Q: The target is the TniQ protein from Streptomyces, possibly just one domain of it: MITRLRALPLRPPPVHGETIGSYLNRLADANHLTIGHLSSLIGPSRQHRRDDNRVGYWTPEGLSRLAALTSRSPASLIHAMPPLGTIVNPIRRLPLSATEEVIEPRRRPACRPCMARRHVRGLVIRSTPHHEGVCHRHRRWLLGDEQHRLTRLPEVLQANRRHQRIARRGTHPSTALAYVGARDRLIKWFTNEVGSPLLRQRWNRRLDALGEDPFGDPHRPSETRIELVAYPEVVVLTGLFASPHWRNHPRLPTETAQRFGIAPQELPSDLGRKRD

The starting design is a 94-residue minibinder: SSELEAAAKEAIAAGDYSRFMIGDDASDELYYQYVKKMLLPPEEAKVAYLQLARENFSKDPELVAYIEKKIAEFEAGEITVDQAIRDISSALVR

The two are predicted to dock like this:
């Protein structure tokens, strides 16, 4: 006998790119359900109750039940939350490799002004690829919880448009790995006070434009703030690391220095080392 | 922006949710009732949800009868509002 499955009385829409867990929490809250009870209506799936599915899989039955409970097509749910379309054998699900953990999209709140404009209630967590870290409508940095306004940092906005172009032309693992490699190097240069005094002065000027850190040590900015202020140079280096021509080229340091507007002697020596 | 946040607070205080609507389908009305319900004390919000559920399923007489039974059991003190909601929600898959 086929079980009749009816829609929940309240069915908030998912936000594009929202994590599955974020959506399920909002759906449960709207209907005064615990996440555990909502999960029981969806059926057995190891991921529909717990951590957002970073290497996602869902059973076809779980997706079908979620679609019925929300009065939405499976296709529309997958469009908003692509991991719902990734069906894997649960017994063969493997932990993320170290490389996959490093390049995993970041889980960050959606742009708060965008959510307010769309009348979306509750906390929305998006699966945010590194190249989608800027809201251009509201000029906000999304890779940090502060969601800093970028109106006094137009070079960050411009760099993000370049970053998106790099990502469109490359493959995801290669482009994401290039970004993380570039970011980690430049954060290290800032933190350890190595490399170009001109770059450090440039980054400190951008840091001043952000204003005071209400949660932080004024002498030791968070890695999120460092990532933001170094982002234009991170993206330059990302493009070089993602380039088949440049990534192993013996003149990579010289090209990097030229694009940074500094002398080659000012680059730390570790730039010429192994890359992915 | 701060302007959107101030407008949202003003509208909530006035009970006016039309300013939140992007405004193109029936899901906006259900979202409206959700926002309005969240302004009630938690117990009253759950009671309002029971009435919303009954209205939402008004064209399903067997489910409506079940929902009305659960509302009556709650009003008689036989179950909590939380238990009524759980029972109704579980019936959605049957």
């Amino acid at each position: 006998m086929i079980t009749r499955l009816r829609a929940l009385p309240l069915r908030p829409p998912p936000v594009h790119g929202e994590t599955i867990g974020s959506y399920l929490n909002r759906l449960a809250d709207a209907n005064h359900l615990t996440i555990g009870h909502l999960s029981s209506l969806i059926g057995p799936s190891r991921q529909h109750r717990r951590d957002d599915n970073r290497v996602g899989y869902w059973t076809p039955e779980g997706l079908s039940r979620l679609a019925a409970l929300t009065s939405r097509s499976p296709a529309s749910l997958i469009h908003a939350m692509p991991p719902l379309g990734t069906i894997v054998n649960p017994i063969r699900r493997l932990p993320l490799s170290a490389t996959e953990e490093v390049i995993e999209p970041r889980r960050r709140p959606a742009c708060r002004p965008c959510m307010a404009r769309r009348h979306v209630r509750g906390l929305v967590i998006r699966s945010t690829p590194h190249h989608e870290g800027v809201c251009h409508r509201h000029r906000r940095w999304l890779l940090g919880d502060e969601q800093h306004r970028l109106t006094r940092l137009p070079e960050v906005l411009q760099a993000n448009r370049r970053h998106q172009r790099i990502a469109r032309r490359g493959t995801h693992p290669s482009t994401a790995l290039a970004y993380v490699g570039a970011r980690d190097r430049l954060i290290k240069w800032f933190t350890n006070e190595v490399g170009s005094p001109l770059l450090r002065q440039r980054w400190n000027r951008r840091l001043d434009a952000l204003g005071e850190d209400p949660f932080g040590d004024p002498h030791r900015p968070s890695e999120t703030r460092i990532e933001l202020v170094a982002y234009p140079e991170v993206v330059v280096l990302t493009g070089l690391f993602a380039s088949p021509h440049w990534r192993n080229h013996p003149r990579l340091p010289t090209e990097t220095a030229q694009r940074f507007g500094i002398a080659p002697q000012e680059l730390p020596s570790d730039l010429g080392r192994k890359r992915d | 922006s701060s302007e959107l946040e101030a407008a949202a607070k003003e509208a909530i205080a006035a009970g006016d949710y039309s300013r939140f609507m992007i405004g193109d389908d029936a899901s906006d009305e259900l979202y409206y009732q959700y926002v309005k319900k969240m302004l009630l004390p938690p117990e009253e919000a759950k009671v309002a949800y029971l009435q919303l559920a009954r209205e939402n399923f008004s064209k399903d007489p067997e489910l409506v009868a079940y929902i009305e039974k659960k509302i009556a059991e709650f009003e008689a003190g036989e179950i909590t509002v939380d238990q009524a909601i759980r029972d109704i929600s579980s019936a959605l898959v049957r």

How does it sit on the target?

A: Binder helices 2 and 3 cover the target loop around P9 and L10, with binder Y49 also reaching target N31 and H32. Helix 5 lies against target H32, L33, H37 and L41, and the binder's tail pairs backbone to backbone with target R4 and R6. All structures and outcomes here are computed predictions, not measurements. Each round mutates the reference, meaning the best design so far.

Q: What comes of R to H at position 19 with K to D at position 46?

A: Binder R19, in a loop, has no stable partner, while K46 on helix 3 rests against target H32. Predicted affinity decreases sharply, and no reliable binding pose emerges. Aspartate may be too short to replace lysine against the histidine, though neither mutation is tested alone.

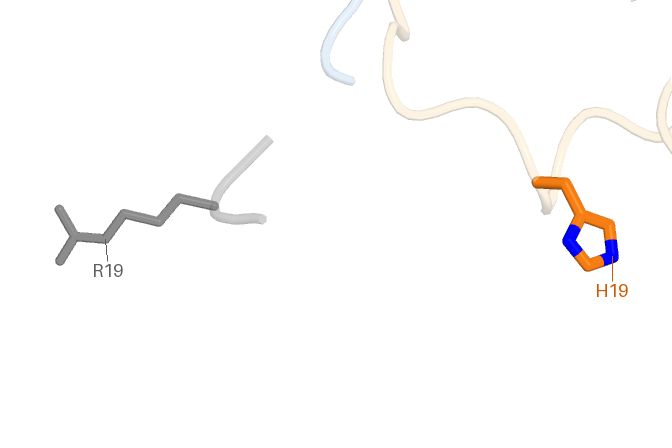
R to H at position 19 is overlaid on the reference pose, old side chain gray and new orange, with no target residue (blue in other close-ups) near enough to draw. Each close-up shows one of several predicted models, with close polar atoms joined by dashes; the text follows the consensus of the predictions, so the two can differ.

Q: And I to Q at position 22 with F to I at position 57?

A: Binder loop residue I22 makes no consistent contact, and F57 on helix 3 leans on target R6 and P9. This is a much poorer predicted binder, with no dependable placement. Losing the ring against the proline could contribute, as could a polar side chain at 22.

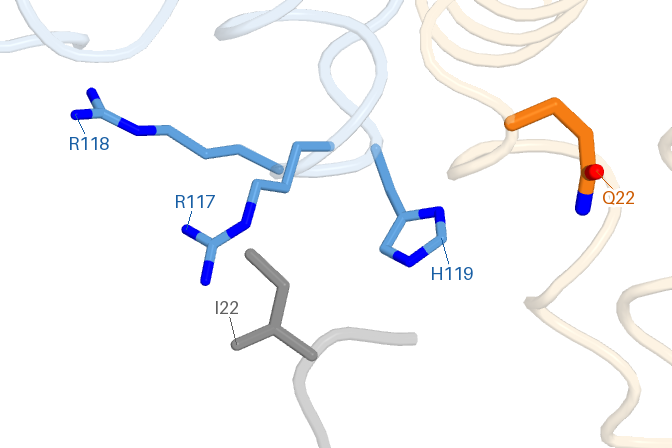
I to Q at position 22 is overlaid on the reference pose, with target R117, R118 and H119.

Q: What about L to Q at position 63 and L to W at position 92?

A: Binder L63 on helix 4 touches target R6. L92 on helix 5 nestles against target R6 and L8 and bonds to the R6 backbone. Predicted affinity decreases greatly, leaving the pose uncertain. Tryptophan may be too bulky there, but the glutamine could also matter.

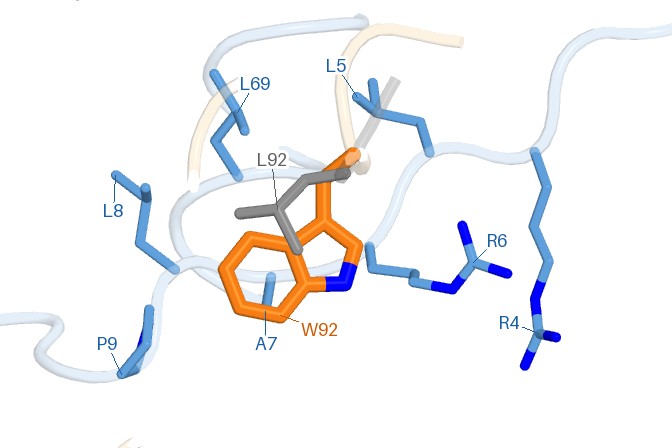
L to W at position 92 is overlaid on the reference pose, with target R6, L8 and L69.

Q: How does N to F at position 56 fare with R to Q at position 94?

A: Binder N56 on helix 3 meets target P9, and the terminal R94 pairs with the backbone of target R4. The variant is a much better predicted binder and becomes the reference. F56 spans target A7, P9 and R11, and Q94 keeps the backbone bond. The pose shifts, and binder A91 loses its hydrogen bond to target R6. The ring plausibly buries more of the loop, while dropping a positive charge may ease repulsion from the target's arginines.

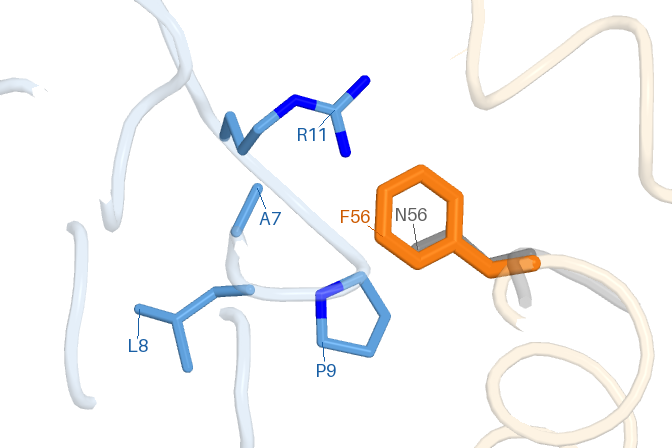
N to F at position 56 is shown with target A7, L8, P9 and R11.

Q: What follows from K to M at position 37 and F to Y at position 57?

A: Binder K37 on helix 2 has no regular partner, and F57 lies against target R6 and P9. Predicted affinity increases, so both mutations carry forward. M37 grazes target L10 and H32, while Y57 stays on target P9 and hydrogen-bonds to the A7 backbone. Binder I22 replaces binder Y31 against target L10. Either the new bond or an uncharged side chain near that leucine could be responsible.

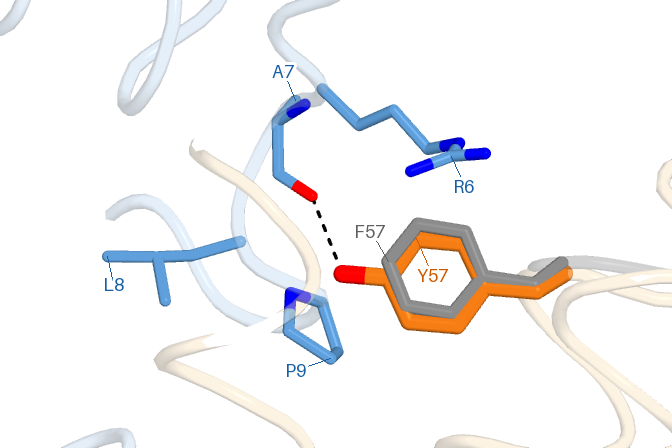
F to Y at position 57 is shown with target R6 through P9.

Q: What does F to E at position 20 do alone?

A: Binder F20, in a loop, only brushes target R11, P12 and P13. The result is a better predicted binder and the new reference. E20 settles against target P13. Binder D60 gains a salt bridge to target R4 and binder L92 reaches target L69, while binder L52 leaves target L10. An acid probably suits this arginine-rich target better than a loosely engaged ring, although E20 forms no salt bridge itself.

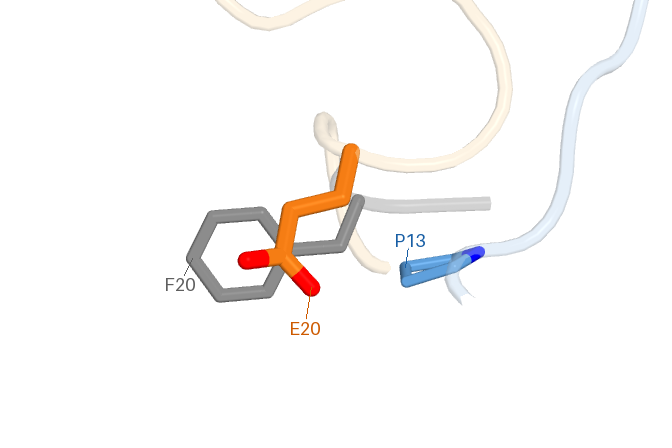
F to E at position 20 is shown with target P13.

Q: And I to W at position 22 with S to Y at position 89?

A: Binder I22 now touches target L10, and its backbone bonds to target R11. S89 on helix 5 sits against target L33. Predicted affinity decreases. W22 keeps both contacts and Y89 spreads over target L33, H37 and L41, but binder D60 and E62 lose their salt bridges to target R4, and binder S90 its bond to target H37. The added bulk may push those polar pairs apart.

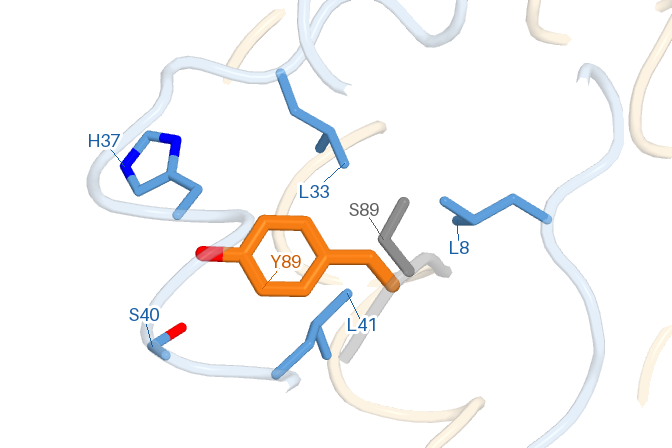
S to Y at position 89 is shown with target L33, H37 and L41.

Q: What about E to D at position 62?

A: Binder E62 on helix 4 forms a salt bridge with target R4. Predicted affinity is essentially unchanged, and the reference stays. The shorter D62 makes no lasting contact, suggesting that this bridge is dispensable.

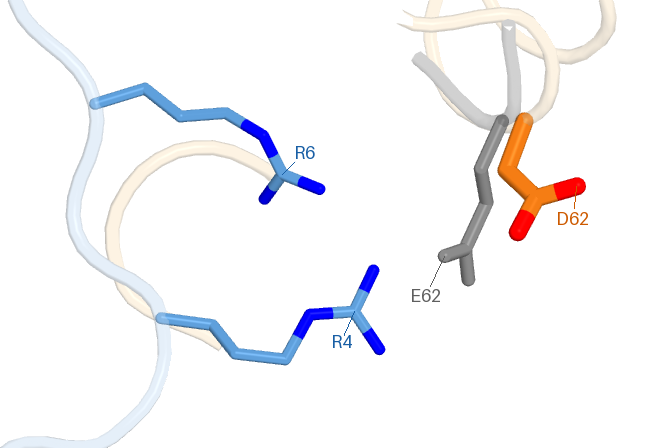
E to D at position 62 is shown with target R4 and R6.

Q: How about L to D at position 63 with S to V at position 90?

A: Binder L63 rests on target R6, and S90 on helix 5 hydrogen-bonds to target H37. This pair makes a poorer predicted binder. D63 bridges to target R6, but binder D60 loses its bridges to target R4 and R6, and binder G15 its bond to target H119. V90 disengages, and binder R86 bonds to target H37 instead. The acids may compete for one arginine, and the missing hydroxyl may add to the cost.

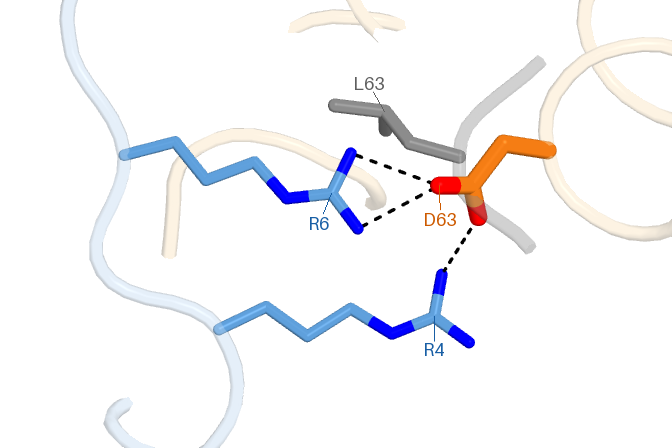
L to D at position 63 is shown with target R4 and R6.

Q: What happens with Y to N at position 57?

A: Binder Y57 covers target P9 and bonds to the A7 backbone. Predicted affinity holds about level, and the reference keeps tyrosine. N57 maintains neither contact, while binder F56 picks up target A7, perhaps compensating. The tyrosine's hydrogen bond therefore seems inessential.

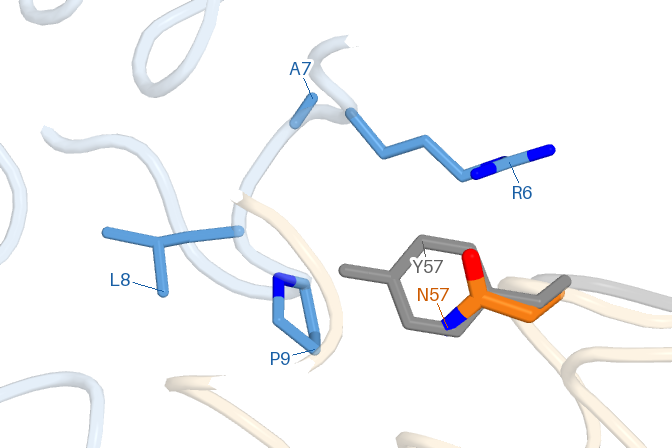
Y to N at position 57 is shown with target R6 through P9.

Q: And D to G at position 16?

A: Binder loop residue D16 bonds through its backbone to target H119. The variant is a comparable predicted binder and is not carried forward. G16 just skims target H119 and R121, so the aspartate and its bond appear to add little.

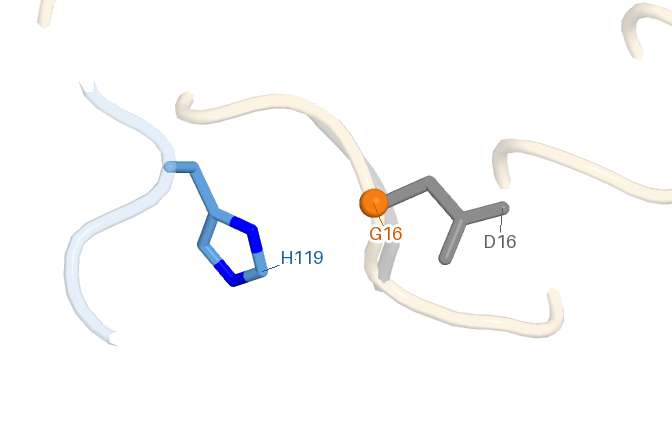
D to G at position 16 is shown with target H119.

Q: What comes of G to Y at position 23 with L to D at position 92?

A: Binder G23, in a loop, lightly touches target R11. L92 pairs with the target R6 backbone and fits against target R6, L8 and L69. Predicted affinity decreases steeply. Y23 lies on target R11, but D92 merely grazes target T3. Binder I22, E62 and V93 also lose target L10, R4 and L5, respectively. A charge in leucine's nonpolar site is the likely cause, though it is not isolated.

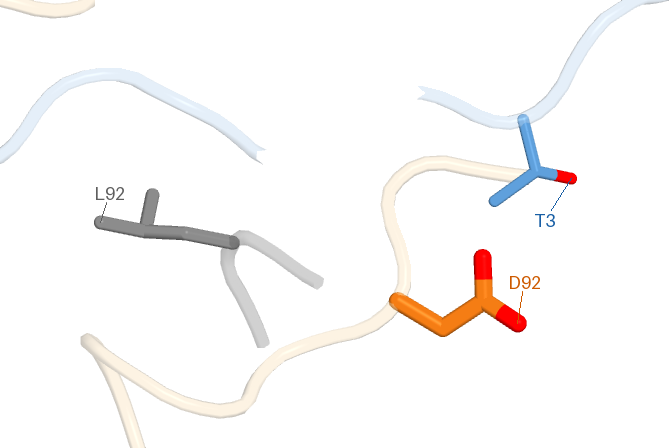
L to D at position 92 is shown with target T3, the old binder overlaid on the new pose.

Q: What about I to Y at position 22 with Y to E at position 57?

A: Binder I22 engages target L10 and R11, and Y57 engages target A7 and P9. The result is a far poorer predicted binder that cannot be placed reliably. Since asparagine is tolerated at 57, losing the ring is an insufficient explanation. The new charge or the bulk at 22 may matter.

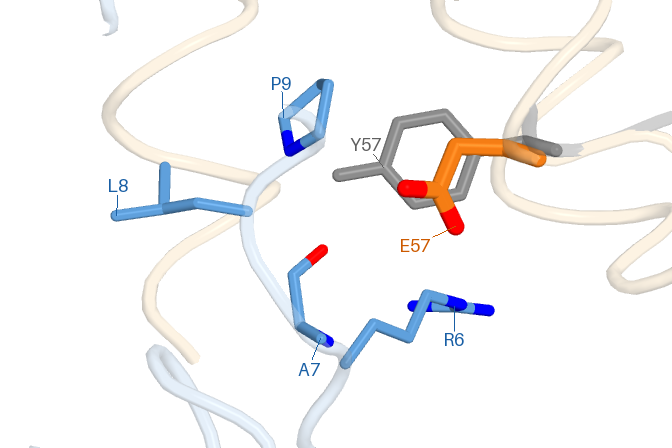
Y to E at position 57 is overlaid on the reference pose, with target R6 through P9.

Q: And I to W at position 22 with L to D at position 92?

A: Binder I22 holds target L10 and R11, while L92 holds target R6, L8 and L69. There is a large decrease in predicted affinity, with no trustworthy pose. Both rounds containing D92 fare badly, consistent with that site needing a nonpolar side chain, though W22 may contribute.

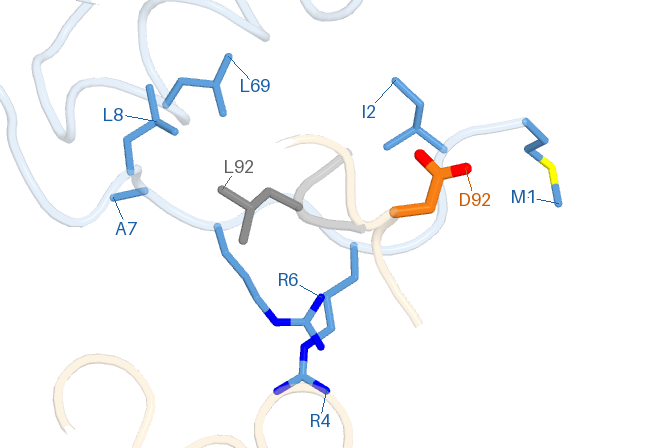
L to D at position 92 is overlaid on the reference pose, with target R6, L8 and L69.

Q: How does Y to E at position 49 fare with E to D at position 62?

A: Binder Y49 on helix 3 sits among target P9, L10, N31 and H32, hydrogen-bonding to N31, and E62 pairs with target R4. Predicted affinity decreases drastically, and the pose is unresolved. Because D62 alone is neutral, position 49 is the likely cause. Glutamate probably cannot replace a ring that spans two stretches of the target.

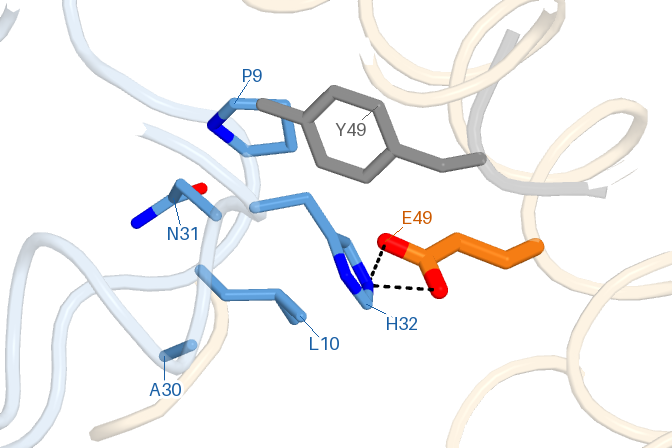
Y to E at position 49 is overlaid on the reference pose, with target P9, L10, N31 and H32.

Q: What follows from L to K at position 52 and Y to F at position 57?

A: Binder L52 on helix 3 brushes target P9, and Y57 contacts target A7 and P9. This is a poorer predicted binder. K52 finds no stable partner, and F57 keeps only the proline contact. Binder F56 moves from target R11 to L10, which binder I22 releases. As the hydroxyl at 57 seems dispensable, lysine may be unsettling the nonpolar cluster.

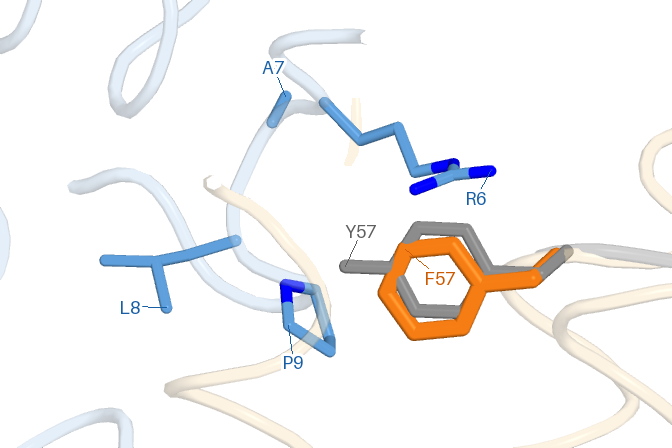
Y to F at position 57 is shown with target R6 through P9.

Q: And D to W at position 16 with Y to V at position 57?

A: Binder D16 bonds to target H119, and Y57 meets target A7 and P9. Predicted affinity decreases. W16 scarcely reaches target H119, and V57 loses steady contact. Binder Y17, I22 and L92 release target R121, L10 and L69, respectively, while binder L52, F56 and L92 gain target L10, A7 and P9. These scattered changes do not single out a cause.

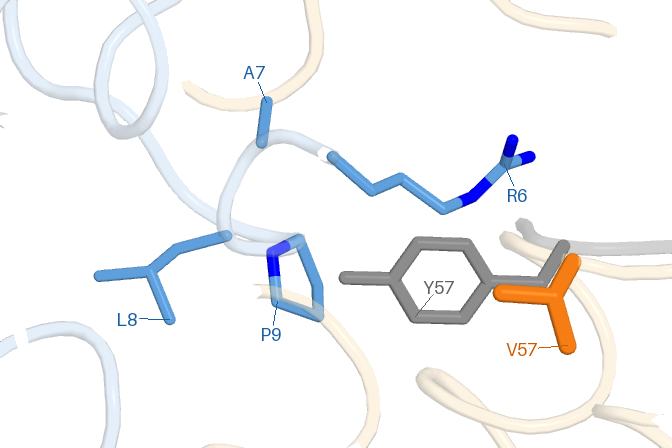
Y to V at position 57 is shown with target R6 through P9.

Q: Which design ranks highest overall?

A: The reference from round six, a much better predicted binder than the start, with a confidently modelled interface. It carries F to E at position 20, K to M at 37, N to F at 56, F to Y at 57 and R to Q at 94: SSELEAAAKEAIAAGDYSREMIGDDASDELYYQYVKMMLLPPEEAKVAYLQLAREFYSKDPELVAYIEKKIAEFEAGEITVDQAIRDISSALVQ

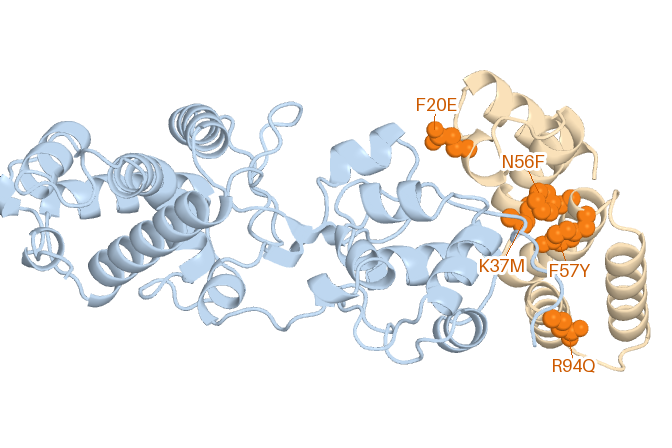
The final complex has the target in pale blue and the binder in pale orange, with side chains that differ from the start as orange spheres.

Q: What does this target want from a binder?

A: The predictions favor aromatic and nonpolar cover for the target loop from R6 to R11. On the binder, that means tyrosine at 49, which also bonds to target N31, leucine at 92 against target L8 and L69, and probably phenylalanine at 56, methionine at 37 and isoleucine at 22. That evidence all comes from paired mutations.

Around this core, they favor glutamate over phenylalanine at binder position 20. The best design also keeps binder D60 paired with target R4 and R6, binder S90 bonded to target H37, and the tail's backbone pairing. Binder positions 16, 57 and 62 tolerate glycine, asparagine and aspartate, respectively.

The predictions argue most strongly against acids at binder positions 49 and 92. More tentatively, they disfavor large rings at 22, 89 and 92, aspartate at 46, lysine at 52 and polar replacements at 63.